Scientist: The surface this minibinder covers on a Bacteroidales cytidine deaminase consists of the target's N-terminal strand and a largely hydrophobic patch beside it.

The target is: MKEIKIESRIKVCKMSELASDEQRLIEMAKKATDNSYSPYSHFKVGAAIRLGDGTEIIGANQENAAFSVTMCAERSAIFAAMTQYPDQPITHLAIAARNENGFMAESTAPCGSCRQVILEVENLHKQQIRLYLYGENNIYVIESIKDILPLNFDSESM

The 75-residue starting binder is: GPPRYPDGSLDPNNFVLELMKYVQGDLIIVFELKDGNAKVTVHYGEDKKVEFIAKNPKVPDEDVKRTIEIIRADQ

Modelled complex:
């Protein structure tokens, strides 16, 4: 007999409830949507990360006609950071999305591939990545990607 | 919405994402796994919660819909 308890915790905030440096990171993610190459979906995603030493890097989704090689905003920022600053942990990640009508009312969560990449980086650096999922109605603040991957592992005991 | 199994159920990861759309405050979901069952507790307010039992890691469509209906009625 085995008991396993998994908890997912998601906080909901308004922009005004966040610290000024958190607001700035989110604004960077919003601006990064301008760098999106999204001719197929028309869905522009921007990301901004902060590293342990305070360095900030942006990413934006880069679509391809061969959809399997499309690069999401989160991974574009993360892979650049891992290449250029391999010894620095990632501590914060903000994500924003918009279409032709403006920023999305509801926040956009990372896709499954991006969630797995974020999890890998958390484990590699032994550092949780605080996530800010921007929406015009609310901002979701998540202390670790594990809060939106409660069963990221199986554990064969389950 | 997030991907669903053919029977309409969601895996726990997608259940979290689905509920995020409907809460106005903090969301805490607790999955207690024992002997092939999952006791699911959704805390969506200061002292408000919804509880149900699911088998296997899937969250049945009926429980998803009812949880959303309860949360929306309270908010």

How do they meet?

Colleague: The binder's first strand pairs with the target's, making backbone hydrogen bonds to target Ile4, Ile6, Ser8 and Ile10. Its first helix covers target Tyr140 and Ile148 through Leu151. All structures and effects on binding here are computed predictions, not measurements.

Scientist: Taking each variant against the best design so far, what does isoleucine in place of Pro12, in the binder's helix, do?

Colleague: Predicted binding is improved, and the mutation is kept. Both residues rest against target Leu151. Isoleucine may fit that leucine better, or free the helix from proline's backbone constraint.

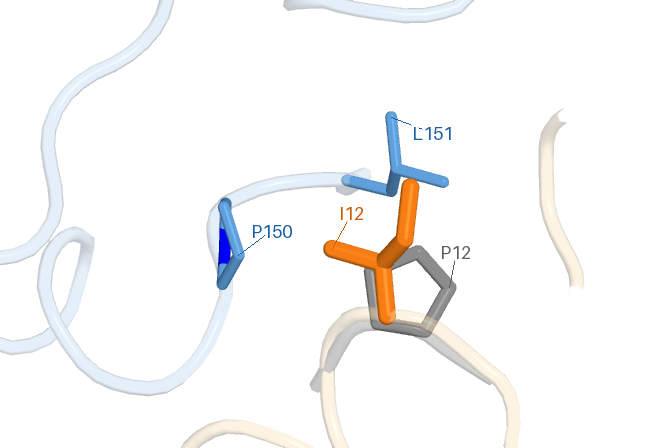
Isoleucine (orange) in place of binder Pro12 (gray), with target Pro150 and Leu151 (blue). Here and below, any dashes link polar atoms that lie close in one sampled model; the text counts only contacts that most of the models share.

Scientist: And asparagine in place of Asp26, in the loop before the binder's strand?

Colleague: It ranks worse. Either side chain lies against target Lys11, but the neutral amide probably gives up an attraction to the lysine's positive charge.

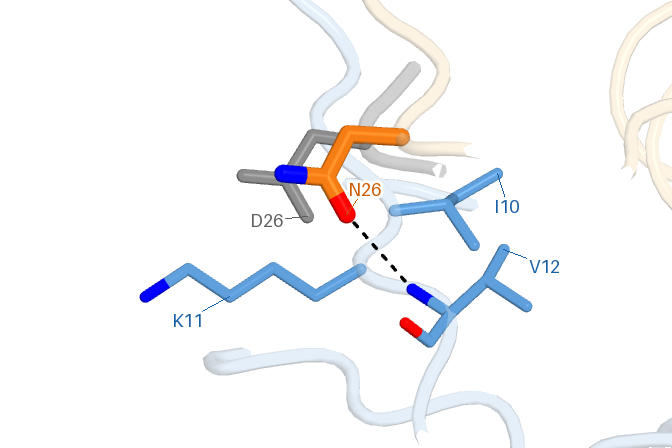
Asparagine in place of binder Asp26, with target Ile10, Lys11 and Val12.

Scientist: What about aspartate in place of Met20, on the binder's helix?

Colleague: Predicted affinity decreases. Methionine nestles against target Ile10 and Tyr140, and its backbone hydrogen-bonds to that tyrosine. The variant cannot be placed reliably, but a short, charged side chain seems ill suited to these hydrophobic neighbors.

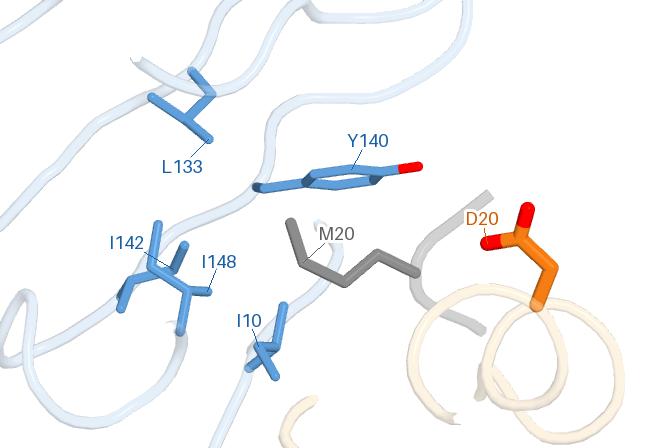
Aspartate in place of binder Met20, overlaid on the earlier pose, with target Ile10, Tyr140 and Ile148.

Scientist: And histidine in place of Met20?

Colleague: That also scores below the best design so far, with an uncertain binding position. A rigid, polar ring may be unable to follow target Ile10 and Tyr140 as flexible methionine does.

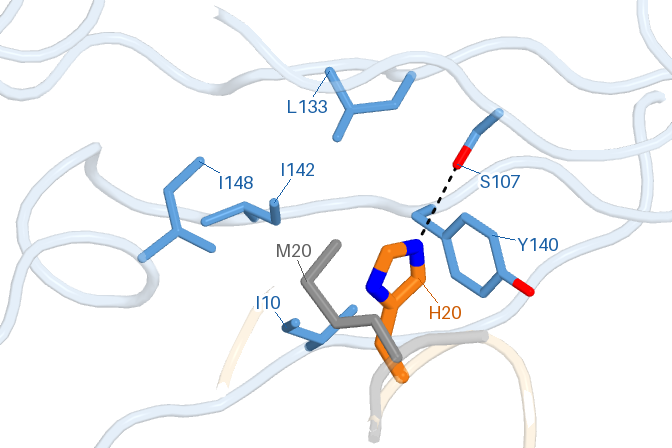
Histidine in place of binder Met20, with target Ile10, Tyr140 and Ile148.

Scientist: Suppose the binder has tryptophan in place of Asn13 on the helix and methionine in place of Leu33 on the strand?

Colleague: Predicted binding is greatly reduced. Asn13 touches target Leu149 through Leu151 and hydrogen-bonds to the Leu151 backbone, while Leu33 pairs with target Ile4. No dependable complex emerges. Tryptophan could forfeit that hydrogen bond and crowd the loop, but the two mutations cannot be separated.

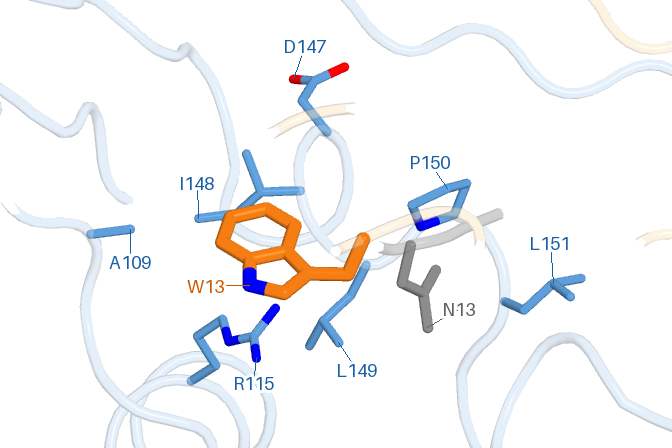
Tryptophan in place of binder Asn13, overlaid on the earlier pose, with target Leu149, Pro150 and Leu151.

Scientist: How does alanine in place of Ile29, on the binder's strand, fare?

Colleague: The calculation disfavors it. Backbone pairing with target Ser8 survives, but binder Val16 trades target Ile148 and Pro150 for Ile10, and binder Leu27 loses its packing against Ile10. Isoleucine's bulk may hold those neighbors in position.

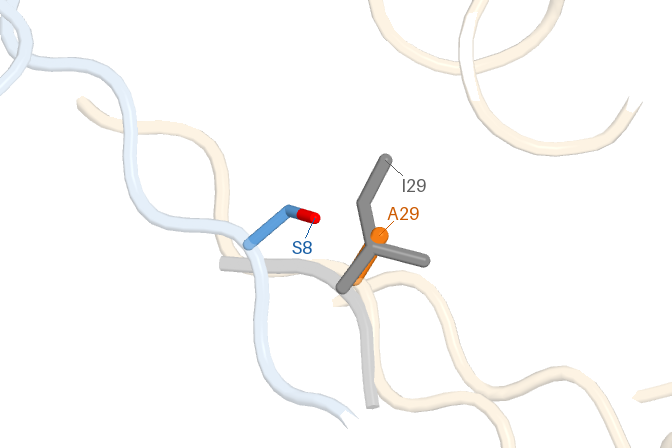
Alanine in place of binder Ile29, with target Ser8.

Scientist: On the same strand, what of alanine in place of Phe31 with asparagine in place of Leu33?

Colleague: The pair ranks far worse. The original residues pair with target Ile6 and Ile4, respectively, and the phenylalanine reaches target Pro150. The new arrangement is unclear, though removing two hydrophobic side chains plausibly undermines the strand's packing.

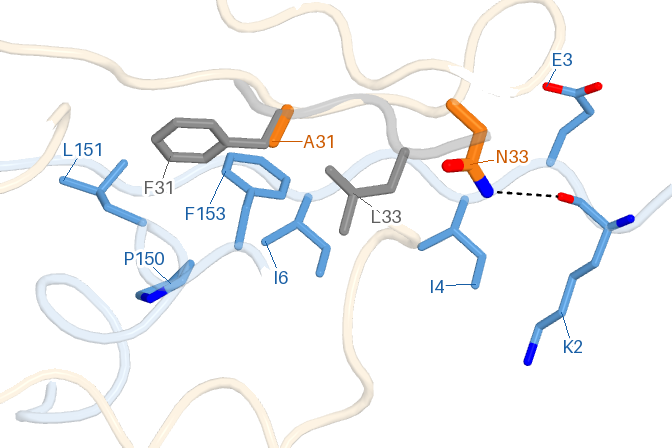
Alanine and asparagine in place of binder Phe31 and Leu33, with target Ile4, Ile6 and Pro150.

Scientist: And lysine in place of Leu27, where the binder's strand begins?

Colleague: Predicted affinity decreases sharply. Leucine meets target Ile10 through both backbone pairing and side-chain packing. Lysine yields no trustworthy placement, perhaps because its charge would sit against a nonpolar surface.

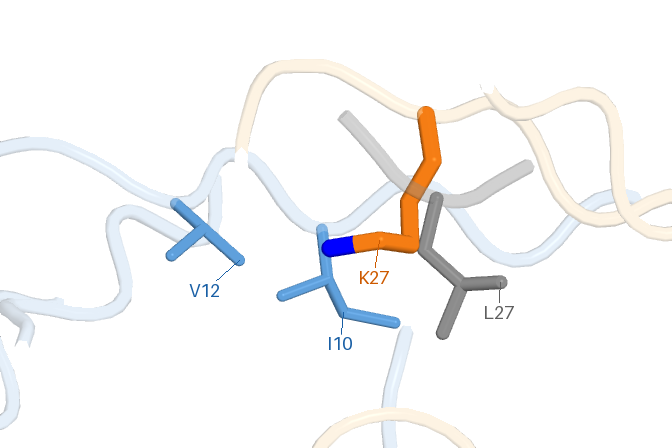
Lysine in place of binder Leu27, overlaid on the earlier pose, with target Ile10 and Val12.

Scientist: What happens with phenylalanine in place of Pro57, in a binder loop?

Colleague: It scores far below the best design so far. Proline only grazes target Leu151, and the variant's position is unresolved, so the contacts do not explain the drop.

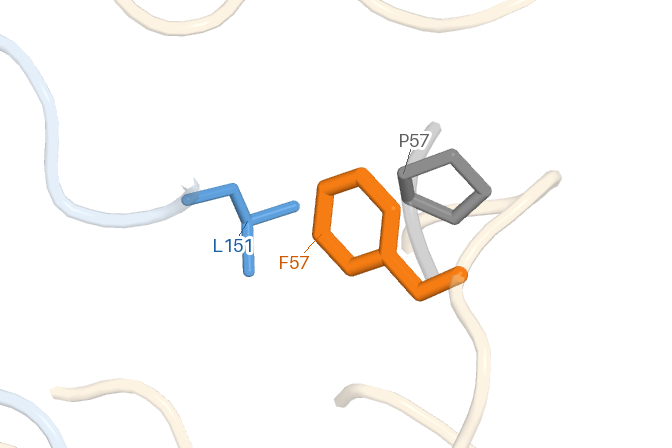
Phenylalanine in place of binder Pro57, overlaid on the earlier pose, with target Leu151.

Scientist: Back on the binder's helix, how about phenylalanine in place of Met20?

Colleague: It is strongly disfavored by the calculation, and no reliable contacts replace those with target Ile10 and Tyr140. Taken with aspartate and histidine, this suggests that methionine's slender, flexible shape matters as well as its hydrophobicity.

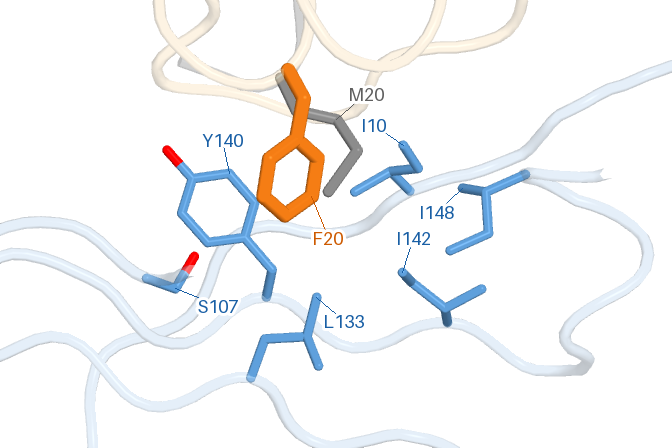
Phenylalanine in place of binder Met20, with target Ile10, Tyr140 and Ile148.

Scientist: What does alanine in place of the binder's Phe31 do alone?

Colleague: Predicted binding is greatly reduced, even with Leu33 intact, and the docking is uncertain. Alanine could in principle still pair with target Ile6, so the likely loss is the ring that meets target Pro150.

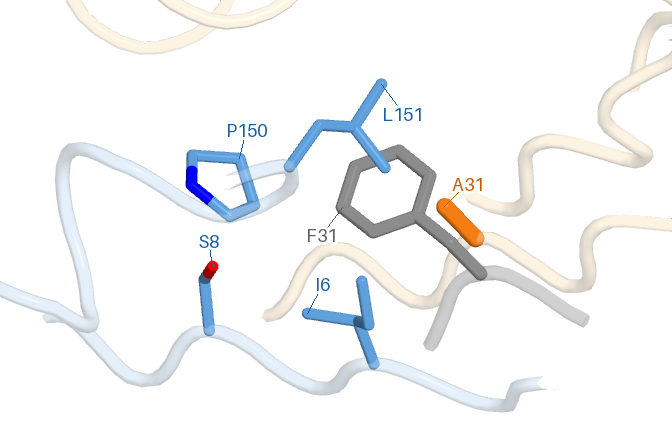
Alanine in place of binder Phe31, with target Ile6, Ser8, Pro150 and Leu151.

Scientist: And glutamate in place of Leu17, on the binder's helix?

Colleague: That ranks worse. Leucine leans on target Ile148. Glutamate's contacts cannot be assigned, but putting a carboxylate against that isoleucine would probably be costly.

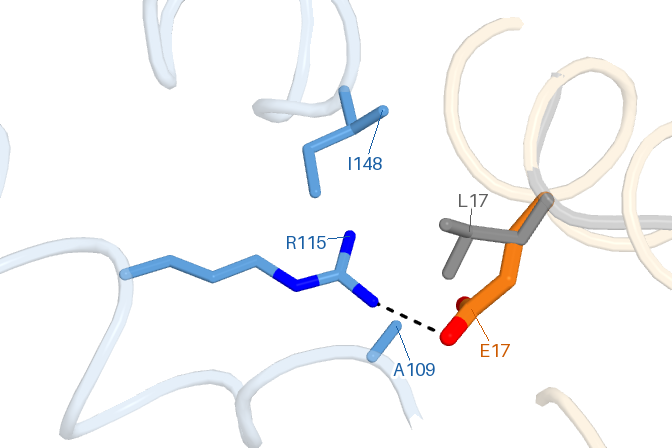
Glutamate in place of binder Leu17, with target Ala109, Arg115 and Ile148.

Scientist: What about proline in place of Ile28, within the binder's strand?

Colleague: Predicted affinity decreases steeply. Isoleucine lies along target Arg9, whereas the variant has no well-defined binding position. Proline lacks a backbone amide hydrogen and may distort the pairing strand.

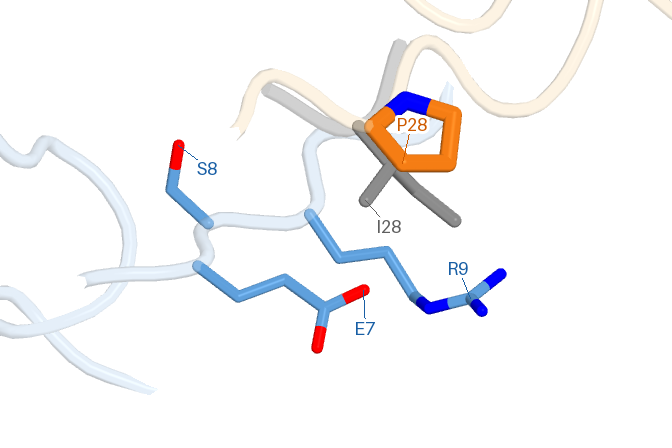
Proline in place of binder Ile28, with target Glu7, Ser8 and Arg9.

Scientist: Suppose the binder has tyrosine in place of Glu32 on the strand and tyrosine in place of Pro57 in the loop?

Colleague: This variant ranks better, and both mutations are kept. Glu32 sits near the like-charged target Glu3, whereas Tyr32 packs against target Glu3 and Lys5. Tyr57 makes fuller contact with target Leu151. Binder Phe31 and Leu33 also gain packing against target Ile6, while binder Val16 loses target Ser8. Relief of repulsion may help, but neither mutation is isolated, and phenylalanine's result at 57 warns against simply crediting an aromatic ring there.

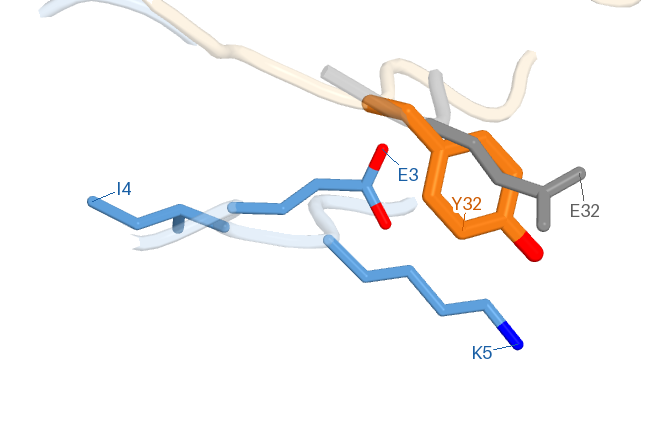
Tyrosine in place of binder Glu32, with target Glu3, Ile4 and Lys5.

Scientist: With those tyrosines present, how does alanine in place of Phe31 fare?

Colleague: Again it ranks far worse, without a credible complex. In the best design so far, the ring touches both target Ile6 and Pro150, a span presumably beyond alanine's methyl group.

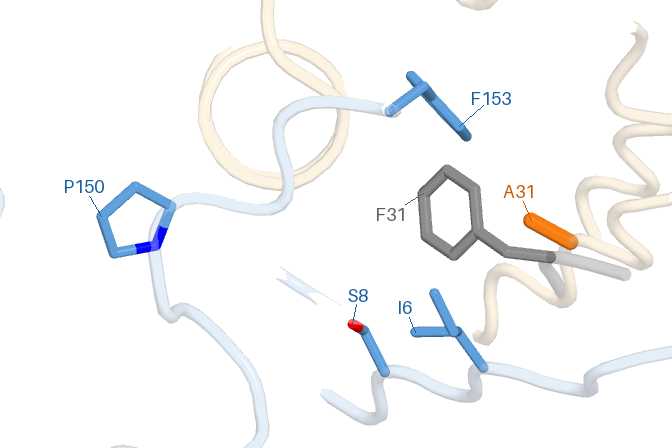
Alanine in place of binder Phe31, with target Ile6, Ser8, Pro150 and Phe153.

Scientist: And isoleucine in place of Phe31 with aspartate in place of Lys34, further along the binder's strand?

Colleague: The calculation strongly disfavors them. Phe31 bridges target Ile6 and Pro150, and Lys34 touches target Met1 and Glu3. The replacements' contacts are uncertain. Isoleucine may lack the reach, aspartate may repel Glu3, or both.

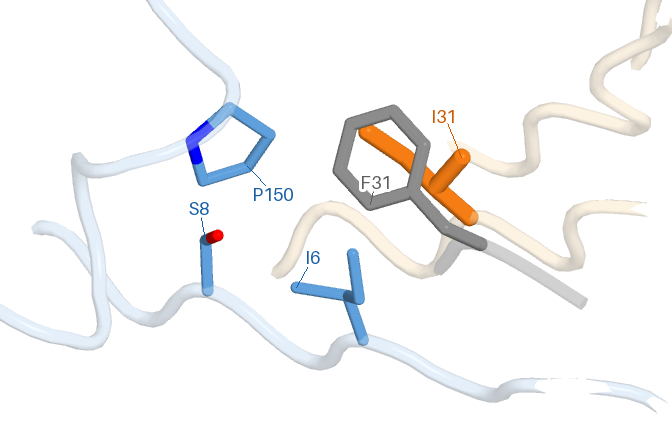
Isoleucine in place of binder Phe31, with target Ile6, Ser8 and Pro150.

Scientist: What does tyrosine in place of Leu17 do on the binder's helix?

Colleague: Predicted binding is reduced. Leucine contacts target Arg115 and Ile148, while tyrosine meets Ala109 instead. Binder Gly25 gains a backbone hydrogen bond with target Val12, and binder Ile28 reaches target Glu7. However, binder Asn13 loses target Leu149, and binder Val16 loses target Ile148 and Pro150, suggesting that the larger ring displaces the helix.

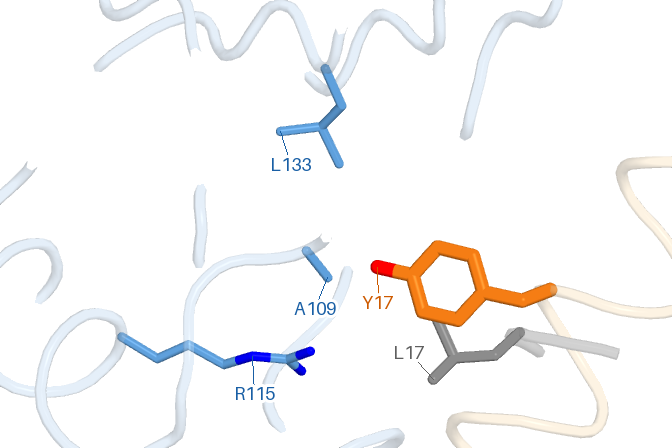
Tyrosine in place of binder Leu17, with the earlier binder overlaid on the new pose near target Ala109, Arg115 and Leu133.

Scientist: And arginine in place of Gly25, in the loop before the binder's strand?

Colleague: Predicted affinity increases greatly, and the mutation is kept. Glycine just brushes target Val12, and arginine only skims Ile10 and Val12, so direct contact explains little. The loop may settle differently: binder Gln24 now touches and hydrogen-bonds to target Glu106, and binder Met20 reaches target Ile148, although binder Leu17 loses target Arg115.

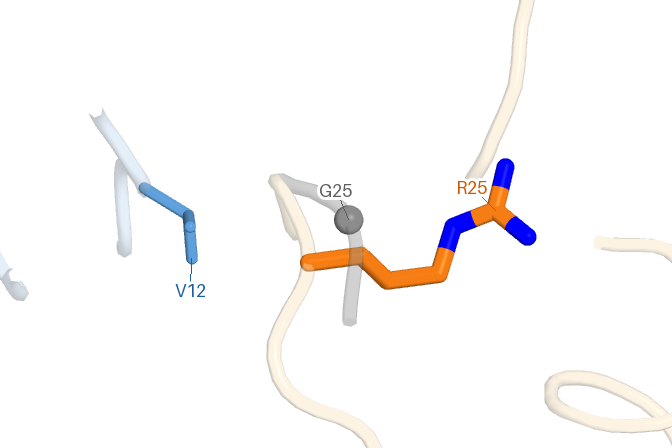
Arginine in place of binder Gly25, with target Val12.

Scientist: Which design is best overall?

Colleague: The one carrying Ile12, Arg25, Tyr32 and Tyr57. It ranks far better than the start, and its interface is predicted with confidence.

Its sequence is: GPPRYPDGSLDINNFVLELMKYVQRDLIIVFYLKDGNAKVTVHYGEDKKVEFIAKNYKVPDEDVKRTIEIIRADQ

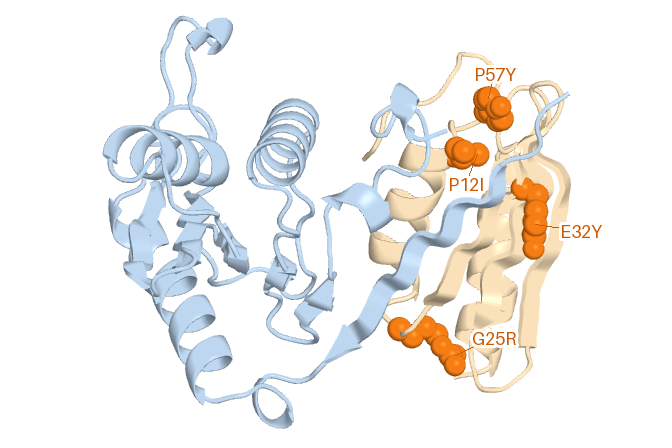
The final complex, with the target pale blue, the binder pale orange and the mutated side chains as orange spheres.

Scientist: So what does this target want from a binder?

Colleague: The predictions favor a strand that pairs through binder positions 27, 29, 31 and 33, with hydrophobic bulk at Leu27 and Ile29, and the Phe31 ring spanning target Ile6 and Pro150. On the binder's helix, they favor aliphatic residues at 12 and 17 and flexible methionine at 20, alongside the packing of Val16 and the hydrogen bond of Asn13. Around that core, they favor arginine at 25, a negative charge at 26 beside target Lys11, and tyrosines at 32 and 57 as a pair. They disfavor proline within the strand, trimming 29 or 31 to alanine, and the charged side chains or rings substituted at 17, 20 and 27.